# Recognition of a putative pre-16S rRNA nuclease by a nanobody

The starting design was a 118-residue nanobody that used all three complementarity-determining regions (CDRs) and part of its framework to engage a putative pre-16S rRNA nuclease from Acidobacteriota, possibly one domain of a larger protein. All structures and binding effects described here were computed, not measured.

Target sequence: MMGLDVGSKTIGVAVSDLLGYTAQGLQTIRRQNKRKDFESLAALIRDYSVREIIVGYPLQMSGAEGTQASKMQDFAEELRRKFKLPVHLWDERLSSAEANRVLRDSEMSIKRRGEVVDRLAAVLILQSFMRHRESQQR

Starting nanobody: EVQLQESGGGLVQAGGSLRLSCAASGSTSSILYTGWYRQAPGKQREVVAVIEYDGYTMYVDSVKGRFTISRDNAKNTVYLQMNSLKPEDTAVYYCNVLTVLDLDEPEWGKGTLVTVSS

Folding the sequences together gives this model.
């Protein structure tokens, strides 16, 4: 599995182990344009044998669901079309707050927190999805 | 940086129990999860159980109901209680951690051998 935290300037990336129990971060993609961003994702999908993609999307703003949700649904559909893989949208509201809390608790410097936050958010999105899937199976 | 030391392995009869320990030192507040893995002779290393930073636990199907992962925060130690052991559980058991300091490379212990005789 691959987890994505899609921002305006960066895409945070995480991958799971083969059985879907643990996640680890990969190098954050610095967004350039859709073609180059998807080339970067294609390389990671190939190198890590990704079989499904989880895309975090925010549902935090009561009035913004139509705008940001629509953009993320379009992004997910482009991923499905390009890579022919299952793509799940996953609510990241708790994952974003959790990322900031984890970084504060880690004794990490403010500068270093900024360097890792996108990757950590992607890890937490993927972990949250794997936890949910595991709970549904038993 | 986090360093890991496994202990508690050994020889046990089928049906017996062992408790493995994974003691962590260093920047332990940076840990996102601790996992137990095993590698049997001639096989790839596989996940057995995971405990996340908030206490959520997951187990592979082959050990559910027999193994319990737990954490003692005061000792910075994660345990794997292994009950109803089978010869198929024979392997080198490793713990690992993922930290916010190095999100793309888990830190691994050296491993502890568990042998289950019939």
């Amino acid at each position: 599995m691959m987890g994505l935290d899609v921002g305006s300037k960066t895409i945070g990336v995480a991958v799971s182990d083969l059985l879907g129990y643990t996640a680890q971060g990969l190098q954050t993609i610095r967004r350039q344009n859709k073609r180059k961003d998807f080339e970067s994702l294609a390389a990671l999908i190939r190198d890590y044998s990704v079989r499904e993609i989880i895309v975090g999307y925010p549902l935090q703003m009561s009035g913004a669901e139509g705008t940001q949700a629509s953009k993320m649904q379009d992004f997910a559909e482009e991923l499905r079309r390009k890579f022919k893989l299952p793509v799940h949208l996953w609510d990241e509201r708790l994952s974003s707050a959790e990322a900031n809390r984890v970084l504060r608790d880690s004794e990490m410097s403010i500068k270093r927190r900024g360097e890792v936050v996108d990757r950590l958010a992607a890890v937490l999105i993927l972990q949250s999805f794997m936890r949910h899937r595991e709970s549904q199976q038993r | 940086e986090v360093q890991l030391q496994e202990s508690g392995g050994g020889l046990v009869q089928a049906g017996g129990s062992l408790r493995l320990s994974c003691a962590a030192s260093g920047s332990t507040s940076s840990i996102l999860y601790t996992g137990w893995y095993r590698q049997a002779p001639g096989k790839q290393r596989e996940v057995v159980a995971v405990i996340e930073y908030d206490g959520y636990t997951m187990y592979v199907d082959s050990v559910k109901g027999r193994f319990t992962i737990s954490r003692d925060n005061a000792k910075n130690t994660v345990y794997l209680q292994m009950n109803s052991l089978k010869p198929e559980d024979t392997a080198v058991y490793y713990c690992n951690v993922l930290t916010v300091l190095d999100l793309d490379e888990p830190e691994w212990g050296k491993g502890t051998l568990v042998t289950v005789s019939s």

Residues are numbered sequentially along each chain, not by an antibody scheme. In CDR3, Leu103 made a backbone hydrogen bond with Gly25 in a target strand, while Val100, Leu103 and CDR1 Leu32 gathered around the target's helical Leu120. CDR2 residues Glu52 and Asp54 formed salt bridges with target Arg131, and Tyr56 hydrogen-bonded to target Glu134. Nanobody Val47, Met58 and Val60 lay against Tyr21 in a target loop.

All mutations were in the nanobody. Each variant was built from, and compared with, the best design up to that point, called the reference.

## 1. Tyr53His + Leu103Ser

Tyr53His + Leu103Ser greatly reduced predicted binding. CDR2 Tyr53 had touched target Glu98 and Val102, hydrogen-bonding to the former, and CDR3 Leu103 had rested against target Arg119 and Leu120. The variant could not be placed reliably, so its contacts were unknown. Serine would leave the leucine's nonpolar site largely unfilled, a plausible but unproven cause.

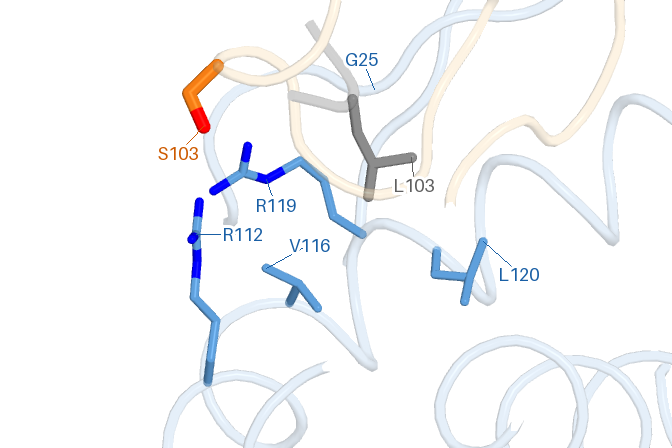
Leu103Ser, laid onto the earlier design's pose near target Gly25, Arg119 and Leu120, with the old side chain gray, the new one orange and target residues blue. Here and below, any dashes link polar atoms that lie close in one sampled model; the text counts only contacts that most of the models share.

## 2. Met58Val + Val100Tyr

Predicted binding fell sharply with Met58Val + Val100Tyr. Met58 had spanned target Tyr21 and Glu134, and Val100 had met target Leu120. No dependable binding geometry emerged. Valine may have been too short for the first site, or tyrosine too bulky for the second.

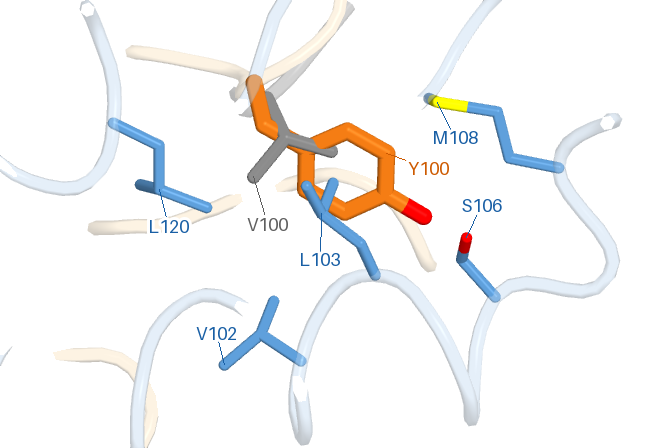
Val100Tyr with target Val102, Leu103, Met108 and Leu120.

## 3. Leu32Ile + Tyr59Leu

Leu32Ile + Tyr59Leu left predicted binding essentially unchanged. In CDR1, isoleucine preserved the hydrophobic contact with target Leu120. In CDR2, Leu59 lost the backbone hydrogen bond to target Tyr21 and only grazed it, but nanobody Val50 gained contact with that residue, perhaps compensating. Neither mutation was retained.

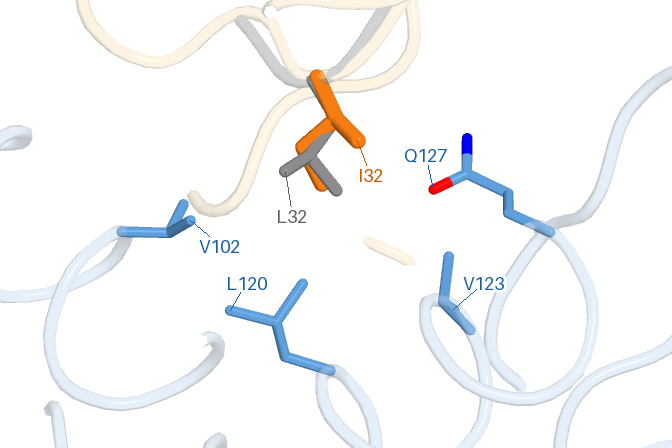
Leu32Ile with target Val102, Leu120 and Val123.

## 4. Met58Gly + Val100Ile

A large loss of predicted binding followed Met58Gly + Val100Ile, and the complex was too uncertain to inspect. Glycine removed the side chain that had covered target Tyr21 and Glu134. Isoleucine added just one carbon beside target Leu120, making position 58 the likelier suspect, although crowding at 100 could not be excluded.

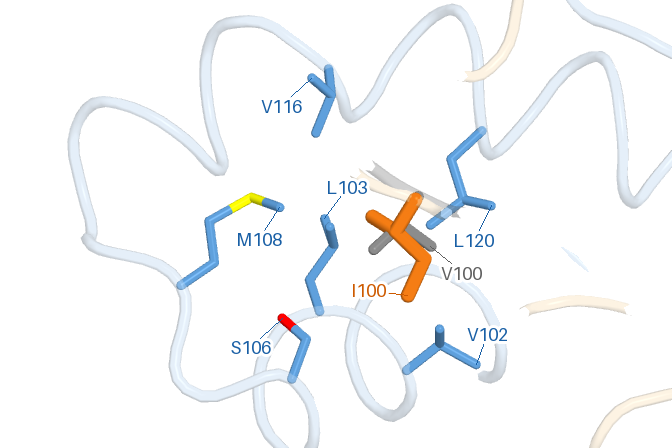
Val100Ile with target Leu103, Met108 and Leu120.

## 5. Met58Arg + Asp104Asn

Met58Arg + Asp104Asn improved predicted binding and became the reference. Arg58 kept methionine's packing while adding a hydrogen bond to the backbone of target Tyr21 and a salt bridge with target Glu134, which framework Lys64 relinquished. Arginine's long stem and charged tip appeared to suit this mixed surface, despite the like charge of target Arg131 nearby.

In CDR3, Asn104 kept its backbone hydrogen bond to target Gln24 and gained bonds to target Arg119 and the Leu26 backbone. Unlike aspartate, an amide can both donate and accept hydrogen bonds. Either mutation could have supplied the gain.

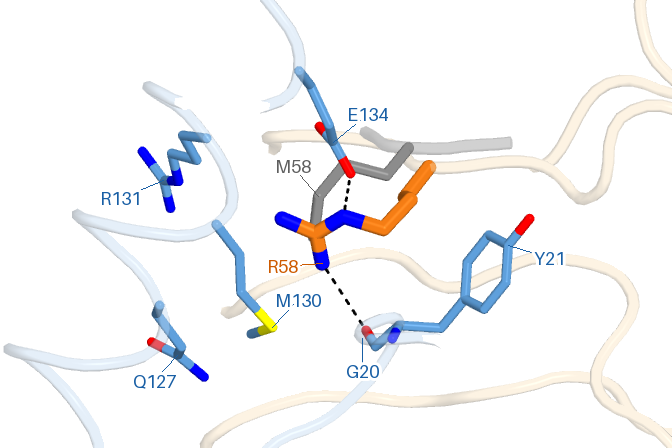
Met58Arg with target Tyr21, Arg131 and Glu134.

## 6. Leu32Glu + Tyr56Trp

With Leu32Glu + Tyr56Trp, predicted binding was severely reduced and no credible pose was found. Glutamate brought a charge to where leucine had met target Leu120. Tryptophan lacked the hydroxyl available to Tyr56 for bonding with target Glu134, and needed more room beside target Arg131. Both were possible liabilities.

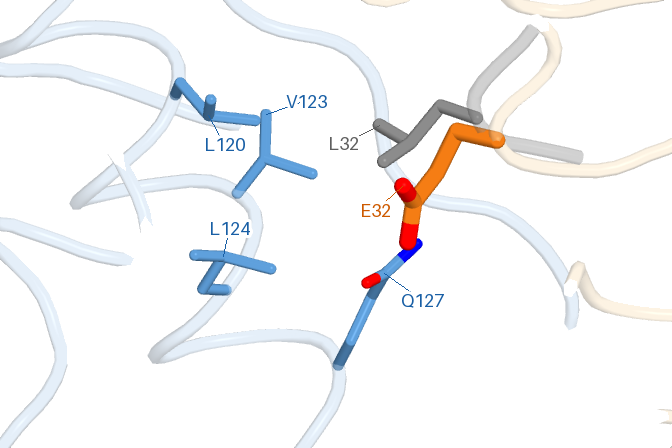
Leu32Glu with target Leu120, Val123 and Leu124.

## 7. Tyr56Glu + Arg58Trp

The pair Tyr56Glu + Arg58Trp also reduced predicted binding greatly, leaving the orientation unresolved. Both original residues had made polar contacts with target Glu134. Replacing a hydrogen-bond donor with an acid and a cation with a bulky ring probably left that carboxylate poorly matched.

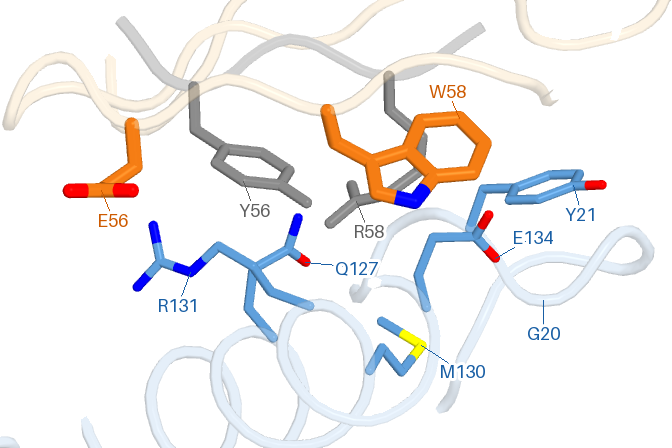
Arg58Trp and Tyr56Glu with target Tyr21, Arg131 and Glu134.

## 8. Tyr56Asp + Leu103Thr

Predicted binding dropped steeply for Tyr56Asp + Leu103Thr, which had no trustworthy pose. Aspartate could offer neither a ring to target Arg131 nor a donor to target Glu134. Threonine, like serine earlier, was probably too small and polar to replace leucine against target Arg119 and Leu120.

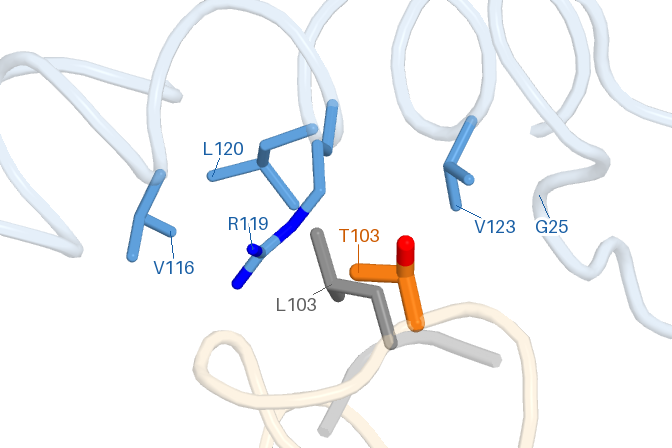
Leu103Thr with target Gly25, Arg119 and Leu120.

## 9. Glu52Asp + Tyr53Ile

Glu52Asp + Tyr53Ile reduced predicted binding. The shorter Asp52 kept the salt bridge with target Arg131 but no longer reached target Gln127. Ile53 only brushed target Glu98 and Val102, losing tyrosine's hydrogen bond and its contact with target Leu124. Nanobody Arg58 also lost its salt bridge, suggesting a wider adjustment of CDR2 that could not be assigned to one mutation.

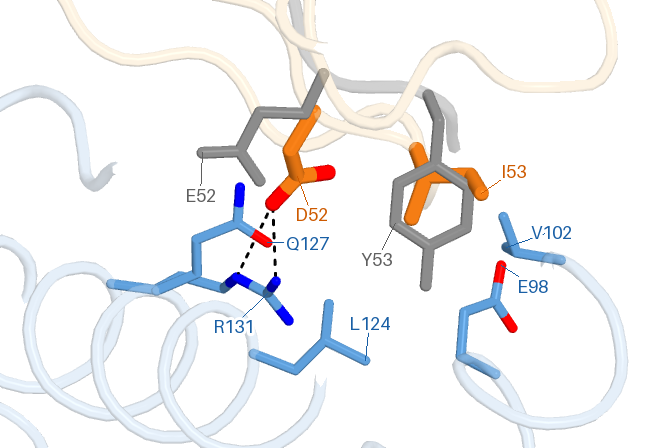
Tyr53Ile and Glu52Asp with target Glu98, Val102, Gln127 and Arg131.

## 10. Leu103Phe + Asn104Asp

Leu103Phe + Asn104Asp caused a major reduction in predicted binding, with no reliable structure to examine. The reversion gave up the amide that had bonded to target Leu26 and Arg119. Because the starting design had accommodated aspartate, however, the larger ring beside target Gly25 and Leu120 seemed the more likely disturbance.

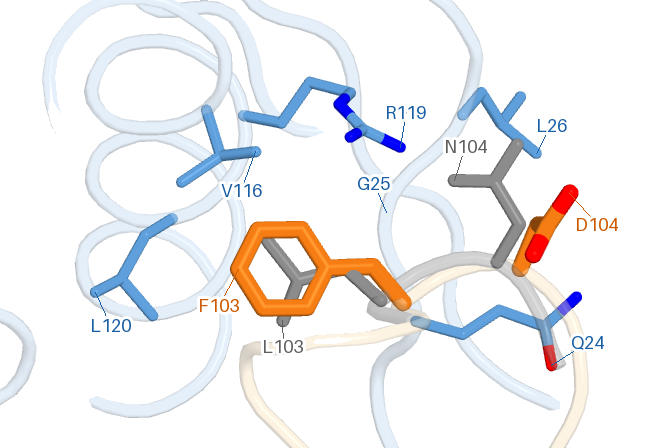
Leu103Phe and Asn104Asp with target Gly25, Leu26, Arg119 and Leu120.

## 11. Leu98Lys + Val100Pro

Predicted binding was much reduced by Leu98Lys + Val100Pro, and the placement was again uncertain. In the reference, CDR3 Leu98 leaned on target Gln24, while Val100 sat among target Leu103, Met108 and Leu120. Lysine may have buried a charge, and proline may have bent CDR3 away from this hydrophobic cluster.

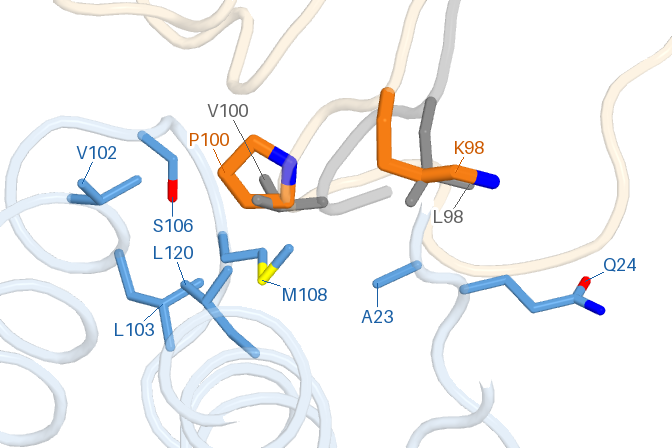
Val100Pro and Leu98Lys with target Gln24, Leu103, Met108 and Leu120.

## 12. Asp54Asn + Leu101Tyr

Predicted binding improved with Asp54Asn + Leu101Tyr, and both mutations entered the reference. CDR3 Leu101 had contributed a backbone hydrogen bond to target Arg112. Tyrosine kept it, laid its ring against target Met108 and Arg112, and bonded to the backbone of target Ser106. Asn54 gave up a salt bridge with target Arg131, although nanobody Glu52 still supplied one. The added aromatic surface was the more apparent explanation, but it was not tested alone.

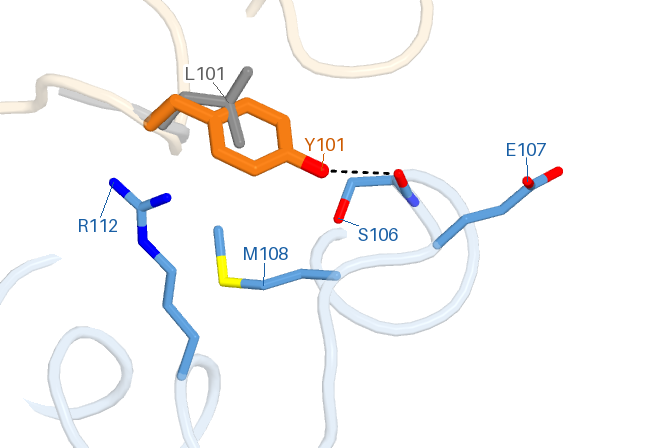
Leu101Tyr with target Ser106, Met108 and Arg112.

## 13. Asn54Ile + Arg58Lys

Asn54Ile + Arg58Lys made no appreciable difference to predicted binding and was not adopted. Lys58 preserved the packing and backbone hydrogen bond with target Tyr21 but lost contact with target Met130 and Glu134. Ile54 settled against target Glu98 and Arg131, where asparagine had contributed little. These effects may have offset each other; the salt bridge from position 58 was evidently dispensable in this combination.

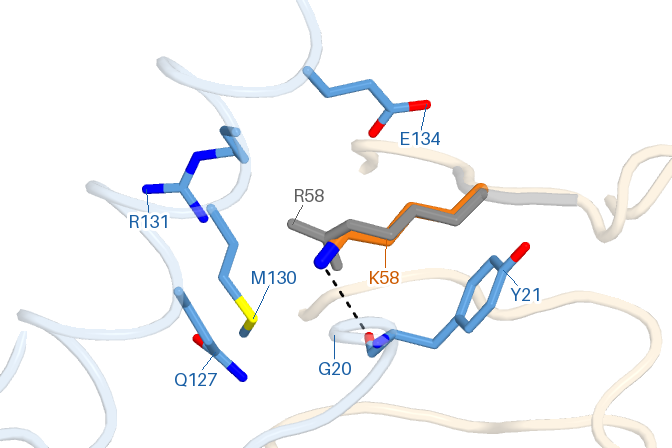
Arg58Lys with target Tyr21, Met130 and Glu134.

## 14. Ser30Asp + Leu103Phe

Ser30Asp + Leu103Phe strongly reduced predicted binding. CDR1 position 30 remained at the fringe, near target Ser106 and now Glu107, a possible source of repulsion. Phe103 kept leucine's contacts and added target Val116 and Val123, but nanobody Val100 lost target Leu120 and Tyr101 lost its bond to target Ser106. The ring may have enlarged its own footprint by displacing the rest of CDR3.

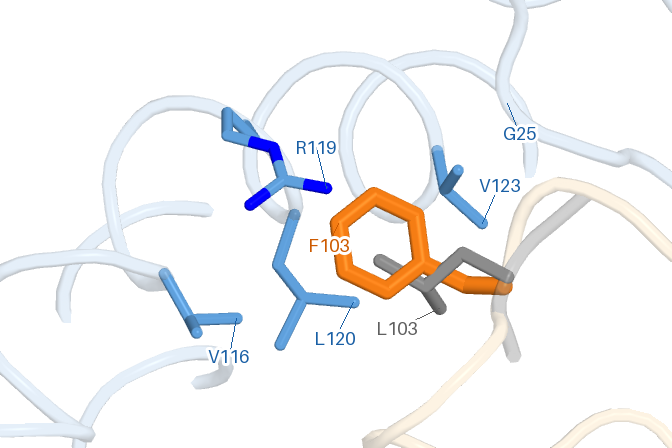
Leu103Phe with target Val116, Arg119, Leu120 and Val123.

## 15. Tyr53Glu + Tyr101Arg

Predicted binding held steady with Tyr53Glu + Tyr101Arg, so the reference stayed. The nanobody's new Arg101 kept both hydrogen bonds and the contact with target Met108, though not the packing against target Arg112. Glu53 lost tyrosine's interactions and approached the like-charged target Glu98. The contacts did not explain this tolerance, which argued against Tyr53 being essential.

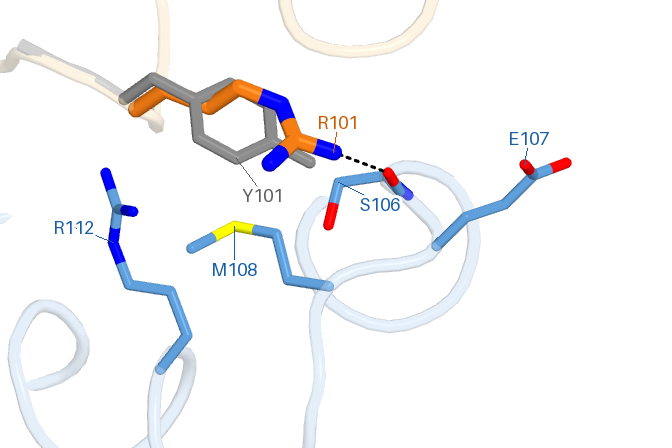
Tyr101Arg with target Ser106, Met108 and Arg112.

## 16. Ser30Gly + Tyr101Phe

The combination Ser30Gly + Tyr101Phe improved predicted binding and became the reference. Phe101 exchanged the hydrogen bond to target Ser106 for packing against it. It kept the contact with target Met108 and the backbone bond to target Arg112, but no longer lay against that arginine. Gly30 remained peripheral, while nanobody Ser29 gained contact with target Ser106. A closer fit around this target loop may have helped, through either mutation.

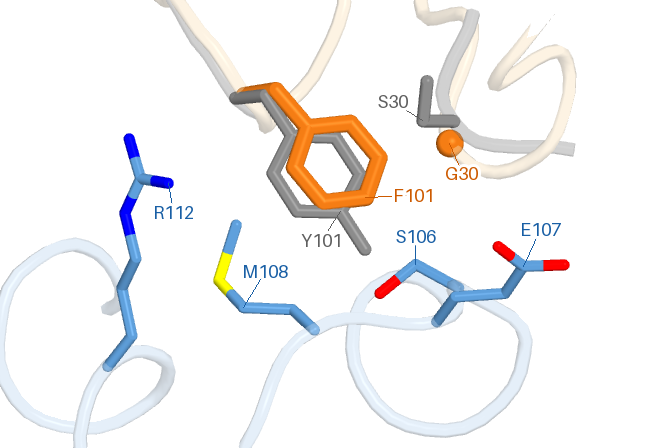
Tyr101Phe and Ser30Gly with target Ser106, Met108 and Arg112.

## 17. Tyr56Lys + Asn104Gln

Tyr56Lys + Asn104Gln reduced predicted binding by a wide margin. Lys56 still touched target Arg131 but, despite its complementary charge, lost tyrosine's contacts with target Glu134. Gln104 retained only the backbone bond to target Gln24, probably because its extra methylene moved the amide out of register with target Leu26 and Arg119.

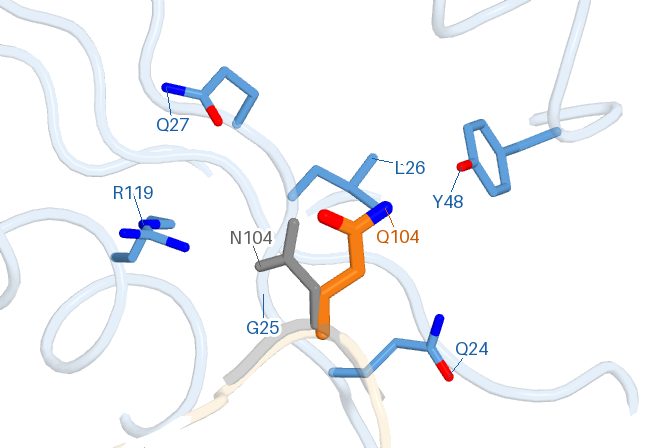
Asn104Gln with target Gln24, Leu26 and Arg119.

## 18. Leu98Pro + Val100Thr

A large reduction in predicted binding accompanied Leu98Pro + Val100Thr. Pro98 lost contact with target Gln24. Thr100 still touched target Leu103 and hydrogen-bonded to target Ser106, but left target Met108 and Leu120. Nanobody Phe101 and Asn104 lost their backbone bonds to target Arg112 and Gln24, respectively, suggesting that CDR3 had shifted.

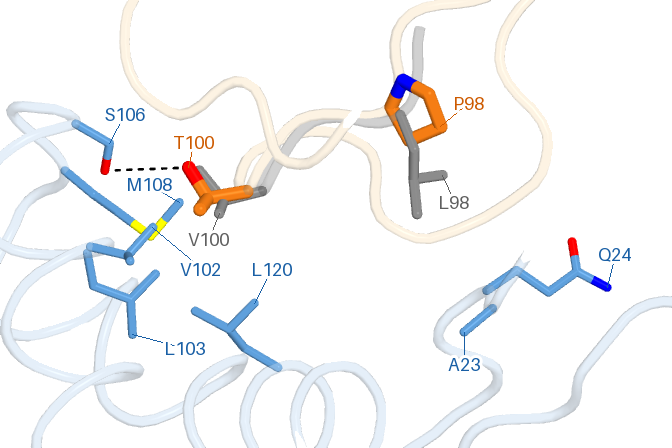
Val100Thr and Leu98Pro with target Gln24, Ser106, Met108 and Leu120.

## The best design and the target's preferences

Variant 16 was best overall, carrying Ser30Gly, Asp54Asn, Met58Arg, Leu101Phe and Asp104Asn. Its interface was modelled with confidence, and its predicted binding was greatly improved over the start.

Final nanobody: EVQLQESGGGLVQAGGSLRLSCAASGSTSGILYTGWYRQAPGKQREVVAVIEYNGYTRYVDSVKGRFTISRDNAKNTVYLQMNSLKPEDTAVYYCNVLTVFDLNEPEWGKGTLVTVSS

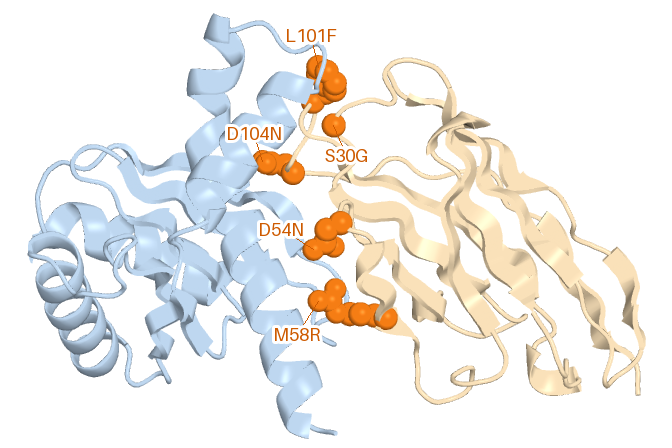
The final complex, with the target pale blue, the nanobody pale orange and side chains differing from the start as orange spheres.

Because mutations came in pairs, individual preferences remained inferences. In CDR3, the predictions favored Val100 and Leu103 around target Leu120, supported by leucine or isoleucine at CDR1 position 32, and Leu98 against target Gln24. They also favored phenylalanine at 101 beside target Met108, and asparagine at 104 between target Leu26 and Arg119.

In CDR2, they favored Glu52 opposite target Arg131, Tyr56 bridging target Arg131 and Glu134, and a long, flexible residue at 58 against target Tyr21, with arginine in the best design. Positions 53 and 54 were more permissive.

The predictions argued against polar or larger replacements at nanobody positions 100 and 103, proline at 98 or 100, charge at 32 or 98, short or bulky aromatic residues at 58, and replacing Tyr56. Above all, they favored adding contacts at the edge of the CDR3 site while preserving its aliphatic core and backbone hydrogen bonds.